Designing a minibinder against a Mucorales cyclin-domain protein

The target is a cyclin N-terminal domain-containing protein from Mucorales fungi, possibly just one domain of it. The site is a patch of largely hydrophobic helix surface bordered by loops and charged side chains.

Target sequence: MMMVTETTSPTLTFRSSPEPLLSYMVSNIDDLVQCSKERRYYQHMLLPELPIFIKLVYQKCRLTPTVLVIGLIYLERLKRNLPDQAQGEYDTPYKLFLAAMIVATKYIEDYASHAVSIYRIVSPLYTSRELNEMERSFLGVLKFDLYVDISEMDKFVEEHQESLELELMSMV

Starting binder, 75 residues: SESNREFLRDLVREIRRLMRDYPGDEESYRRLERAVYLLEFFLVFAKPPGPGDEELLREMKRVAREGEEFLRRNR

Predicted starting complex, target first:
Amino acid sequence: MMMVTETTSPTLTFRSSPEPLLSYMVSNIDDLVQCSKERRYYQHMLLPELPIFIKLVYQKCRLTPTVLVIGLIYLERLKRNLPDQAQGEYDTPYKLFLAAMIVATKYIEDYASHAVSIYRIVSPLYTSRELNEMERSFLGVLKFDLYVDISEMDKFVEEHQESLELELMSMV
Amino acid sequence: SESNREFLRDLVREIRRLMRDYPGDEESYRRLERAVYLLEFFLVFAKPPGPGDEELLREMKRVAREGEEFLRRNR
Repeated sequence: MMMVTETTSPTLTFRSSPEPLLSYMVSNIDDLVQCSKERRYYQHMLLPELPIFIKLVYQKCRLTPTVLVIGLIYLERLKRNLPDQAQGEYDTPYKLFLAAMIVATKYIEDYASHAVSIYRIVSPLYTSRELNEMERSFLGVLKFDLYVDISEMDKFVEEHQESLELELMSMV
Repeated sequence: SESNREFLRDLVREIRRLMRDYPGDEESYRRLERAVYLLEFFLVFAKPPGPGDEELLREMKRVAREGEEFLRRNR
């Protein structure tokens, strides 16, 4: 029997639309921390609505469904390390999304360069120093536990495949 | 509201206690390190609510700086 090292690497794709997964990301983040609803200017511009912001970063940074799902897994791990009913500020959801995407992008093979794209796209709102602080403290709370094995990915897909319109493929 | 405020006061006190009573072993170092990271997480992502919490915020910033320095010295 021949051993093939590449046949066990599943790839997530969208069946028809990214919108269900993006909407789930919004709701997951909204449930993570109770946050102020009062809008504020950040670096001389008004933050767009969270769904619009997430979609913009997704599109401009060419995030993949795999990166989004790994980010969601990291956010769930983060929640386990936070006090119940933690409270945030208006922009806490935006920061959590960015930190999760930066960490997921950097620590997944072949996507480290996309973290630079995130920095560039959001630079009118957050400085590189602020993004580095977000990354460092996010990693610190996760205790640098970033490994996501195949069983965790499979479990997520089994639970959400129909509702989020995800497809697991052996080759792209 | 009050859940973050009470938790953050407790966290500040715990970090101080961990530094004061530090026995120098790896487990104690990691416990202090995790507490400091958690305090910094709130400073970056979820500061205490508005007016009336300025003293708590100053204390959090001071203790985070002291904790980081302590960890560096004891590495």

At the start, the binder's second helix lays F41, V44 and F45 against the target's helices, while its N-terminal end meets the target loop around P83 and Q87. All structures and binding outcomes here come from computer predictions of the complex, not from measurement. Each round makes one change to the baseline, the best design so far.

1. Q: What does V to W at position 44, in helix 2, do? A: It is predicted to impair binding. Valine rests against target E133 and M134, and its backbone hydrogen-bonds to K95. With tryptophan, the binder has no reliable placement, perhaps because the ring is too bulky. Valine stays.

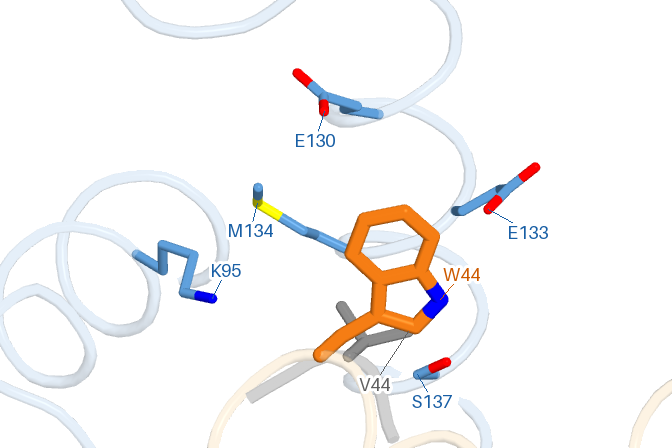
V to W at position 44, with the old side chain gray, the new one orange, and target residues including K95, E133 and M134 blue. Dashes in these pictures mark polar contacts in a single prediction; only those that persist from model to model count as bonds in the text.

2. Q: What about L to I at position 18, in helix 1? A: This change is predicted to improve binding, and it enters the baseline. Neither residue makes steady contact with the target, so the contacts do not explain the gain.

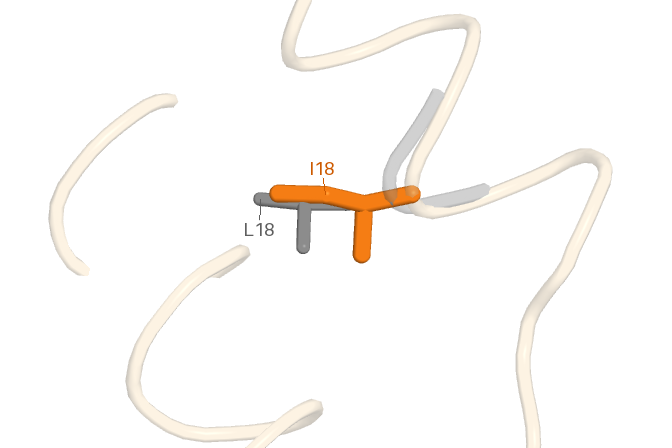
L to I at position 18, with no target residue near enough to draw.

3. Q: How does N to L at position 4, in helix 1, fare? A: Leucine is predicted to impair binding and is dropped. Asparagine lies against target Q87 and hydrogen-bonds to its backbone. Leucine touches Q85 and Q87 but cannot form that bond. Elsewhere, binder F7 reaches target Q85, binder F45 reaches S137, and binder K47 gains a backbone hydrogen bond with Q87. This mix of gains and a loss leaves the cause uncertain.

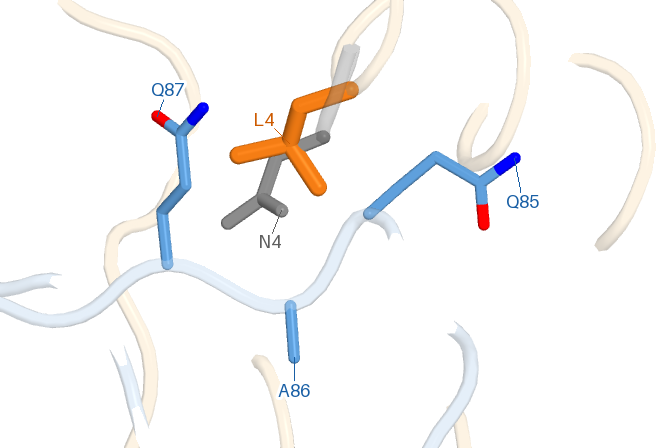
N to L at position 4, beside target Q85, A86 and Q87.

4. Q: What follows from F to L at position 41, in helix 2? A: The swap is predicted to impair binding severely. Phenylalanine sits among target L78, L82, L96 and V141, whereas the leucine variant cannot be placed with confidence. Leucine is also hydrophobic, so the ring's size and flat shape probably matter. The baseline stands.

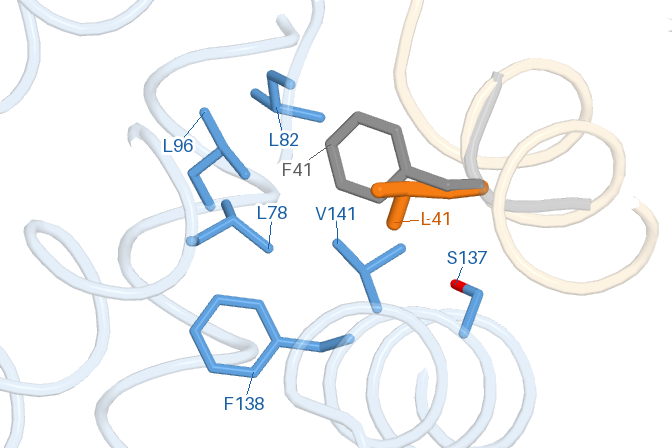
F to L at position 41, laid onto the earlier pose among target L78, L82, L96 and V141.

5. Q: And G to D at position 50, in the loop after helix 2? A: Aspartate is predicted to impair binding, so glycine remains. Glycine has no steady target contact, yet replacing it leaves the complex uncertain. The contacts offer no explanation, though the loop may need glycine's backbone freedom.

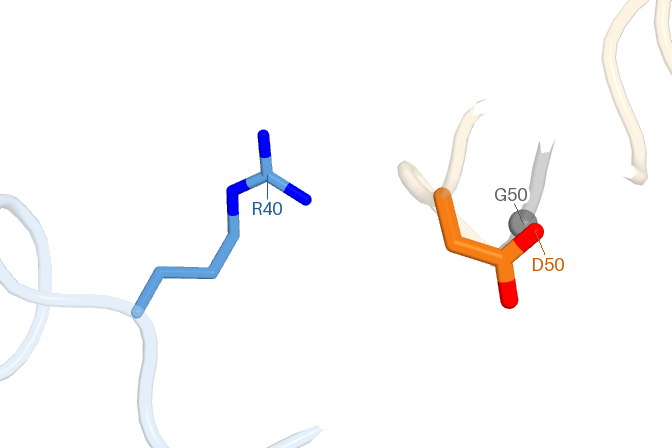
G to D at position 50, with target R40.

6. Q: What happens with F to H at position 41? A: It is predicted to impair binding greatly and is set aside. Phenylalanine's fit among the target's leucines and V141 gives way to an unresolved arrangement. A ring alone seems insufficient, since histidine is smaller and more polar.

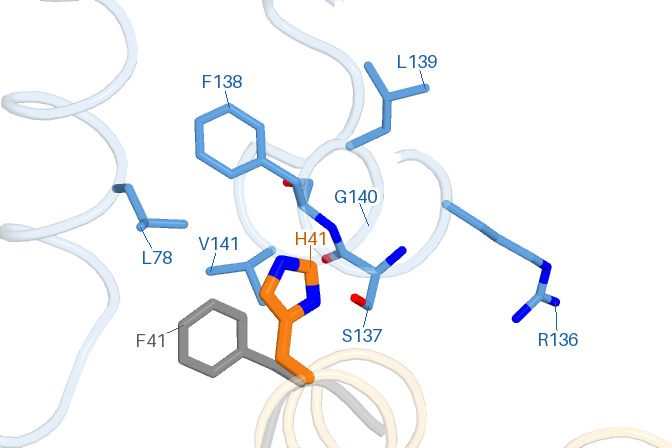
F to H at position 41, laid onto the earlier pose near target L78, S137, F138 and V141.

7. Q: Where does Y to D at position 37, in helix 2, lead? A: This change is predicted to impair binding. In the baseline, tyrosine covers target G140 and F144. Aspartate keeps G140 and forms a salt bridge with K143, but loses F144. Binder K47 gains contact with target E89, while binder E40 and E68 lose their salt bridges to R136. The new charge pair apparently cannot repay these losses, and tyrosine stays.

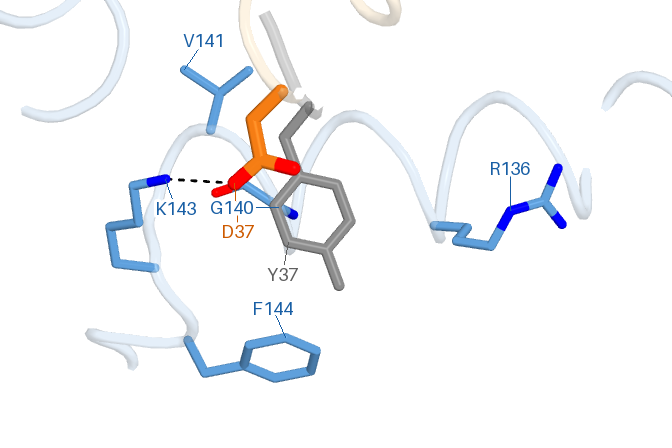
Y to D at position 37, near target R136, G140, K143 and F144.

8. Q: What does K to R at position 47, in the loop, bring? A: Although it preserves the charge, it is predicted to impair binding. Lysine only grazes target E89, and the arginine variant has no dependable bound position. So faint a contact does not explain the result. Lysine is retained.

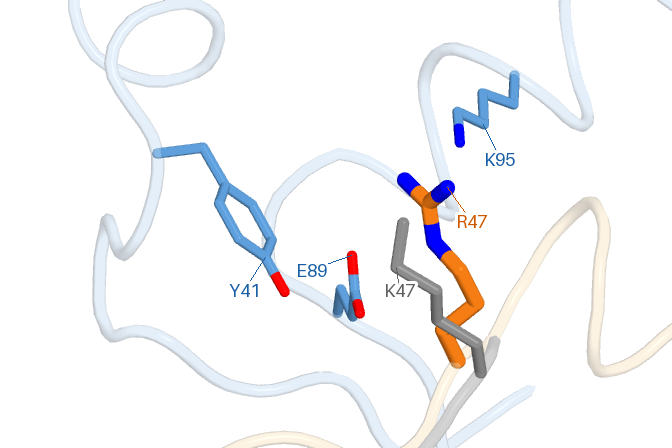
K to R at position 47, with target Y41, E89 and K95.

9. Q: How about A to L at position 46, in the same loop? A: Leucine is predicted to improve binding and joins the baseline. Alanine just brushes target Q87, G88 and T92, while leucine settles against V33 and Q87. Binder K47 now touches target G88 and E89 and makes a backbone-to-backbone hydrogen bond with Q87, though binder F42 loses A86. The longer hydrophobic side chain plausibly fills spare room and seats the loop.

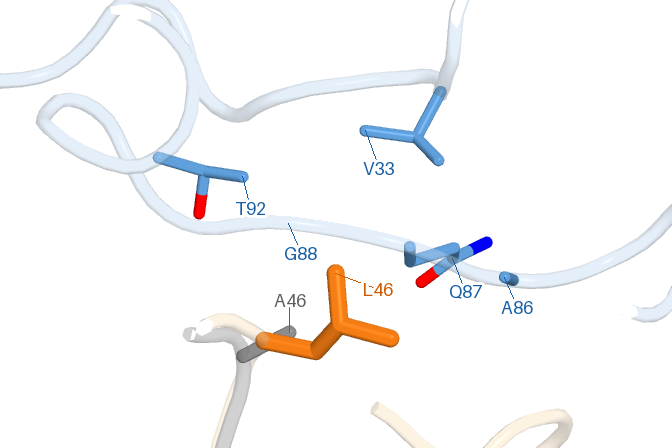
A to L at position 46, near target V33, Q87, G88 and T92.

10. Q: What comes of F to Q at position 41? A: Glutamine is predicted to impair binding sharply. Phenylalanine here contacts target L78, L82, L96, S137 and V141, and its replacement yields no trustworthy complex. A flexible polar amide probably suits this oily patch poorly. Like leucine and histidine, it lacks a large nonpolar ring, and F41 stays.

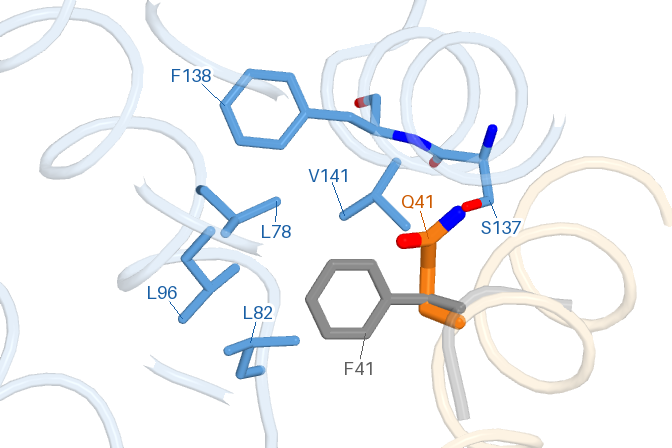
F to Q at position 41, laid onto the earlier pose among target L78, L82, L96 and V141.

11. Q: And F to R at position 45, at the end of helix 2? A: The change is predicted to impair binding heavily and is discarded. Phenylalanine nestles against target K95, L96, A99, M134 and F138, with its backbone hydrogen-bonded to T92. With arginine, no convincing placement emerges. Burying a positive charge in a mostly hydrophobic pocket beside a lysine is likely costly.

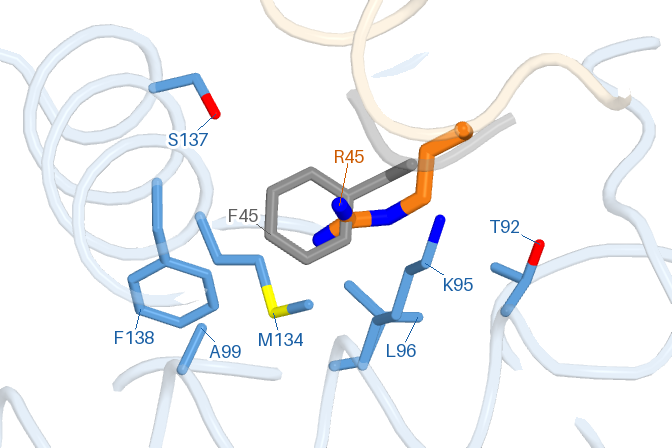
F to R at position 45, laid onto the earlier pose among target K95, L96, A99, M134 and F138.

12. Q: How does R to F at position 34, in helix 2, fare? A: It is predicted to improve binding greatly, giving a new baseline. Arginine lies against target K143, another positive residue. Phenylalanine keeps that contact and adds N81 and V141. It probably both relieves charge repulsion and extends the hydrophobic packing, effects this round cannot separate.

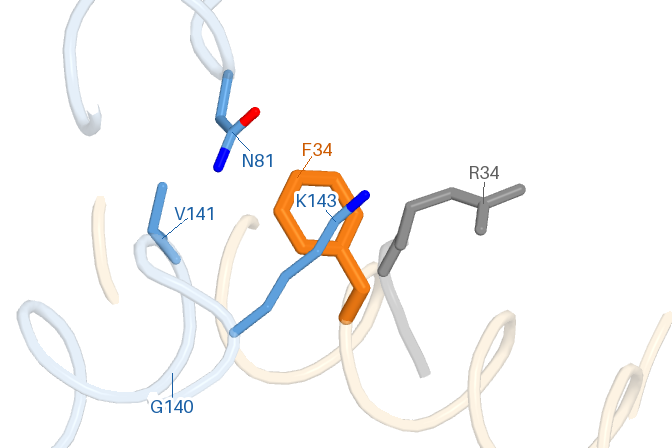
R to F at position 34, beside target N81, V141 and K143.

13. Q: What does N to H at position 4 do? A: Predicted binding is essentially unchanged, and the baseline keeps asparagine. Histidine loses the hydrogen bond to target Q87 and only skims Q85 and Q87. Binder F7, L38 and L46 gain contacts with target Q85, P83 and A86 respectively, while binder K47 loses G88. The bond seems dispensable here, so its loss alone may not explain round 3.

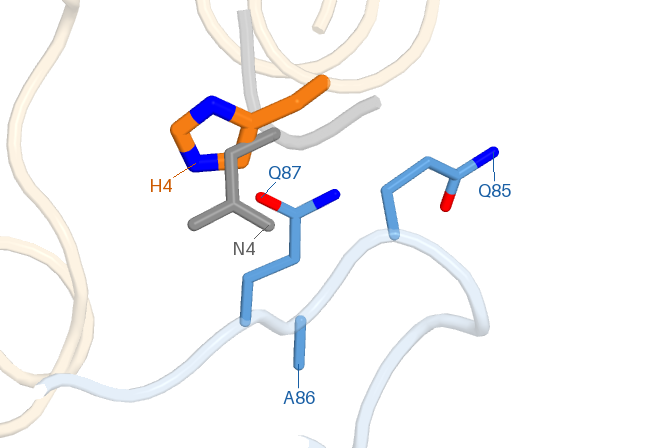
N to H at position 4, beside target Q85, A86 and Q87.

14. Q: What about Y to N at position 37? A: Asparagine is predicted to impair binding and is not kept. Tyrosine spans target R136, G140 and F144, but asparagine reaches only G140, and binder L38 loses target V141. Together with round 7, this suggests that short polar side chains cannot match the ring's reach.

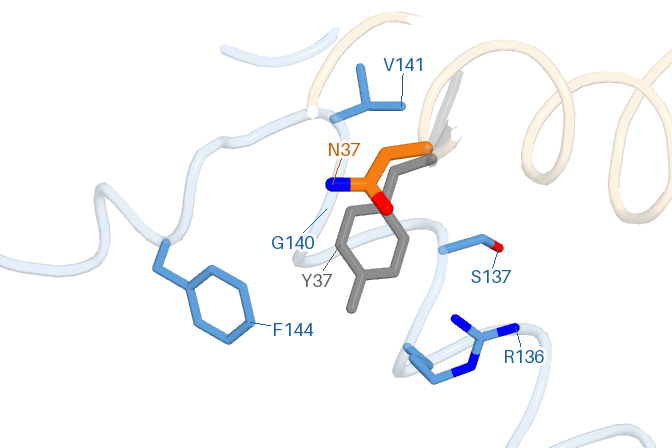
Y to N at position 37, near target R136, G140 and F144.

15. Q: What follows from E to W at position 33, in helix 2? A: The change is predicted to impair binding, so glutamate stays. Glutamate hardly meets target F144, whereas tryptophan lies across G140, K143 and F144. However, binder Y37 loses target F144 and binder L38 loses V141. The new ring may compete with neighbors that already serve this surface.

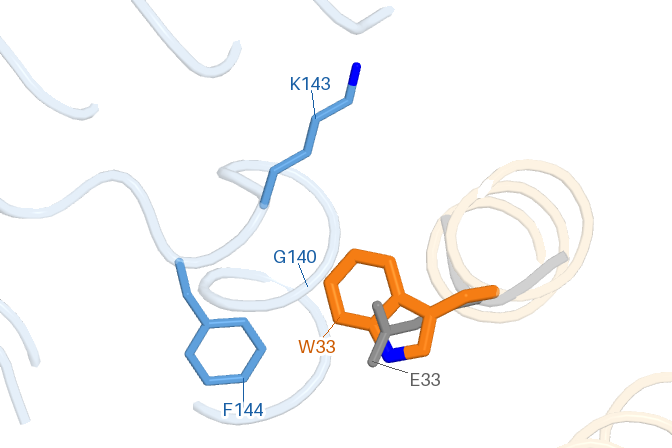
E to W at position 33, beside target G140, K143 and F144.

The best design is the baseline from round 12. It combines L to I at position 18, A to L at position 46 and R to F at position 34, and is predicted to bind far better than the start, with a confidently modelled interface.

Final sequence: SESNREFLRDLVREIRRIMRDYPGDEESYRRLEFAVYLLEFFLVFLKPPGPGDEELLREMKRVAREGEEFLRRNR

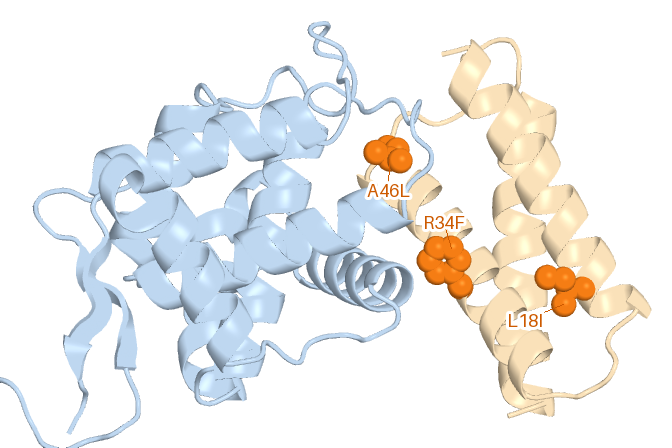
The final complex, with the target pale blue, the binder pale orange and the changed side chains as orange spheres.

What does this target want from a binder? The predictions favor an aromatic helix face, with binder F41 among target L78, L82, L96 and V141, and binder F45 against L96, A99, M134 and F138. Around that core they favor phenylalanine at position 34 beside target V141 and K143, tyrosine at 37 reaching target F144, compact valine at 44, and leucine at 46 reaching target V33. Polar contacts line the modelled rim, where binder E40 pairs with target R136 and binder N4 and K47 hydrogen-bond to the backbone of Q87. Isoleucine at 18, lysine at 47 and glycine at 50 are preferred for less clear reasons.

The predictions disfavor smaller or polar side chains at 41, arginine at 34 or 45, short polar residues at 37, leucine at 4, and tryptophan at 33 or 44.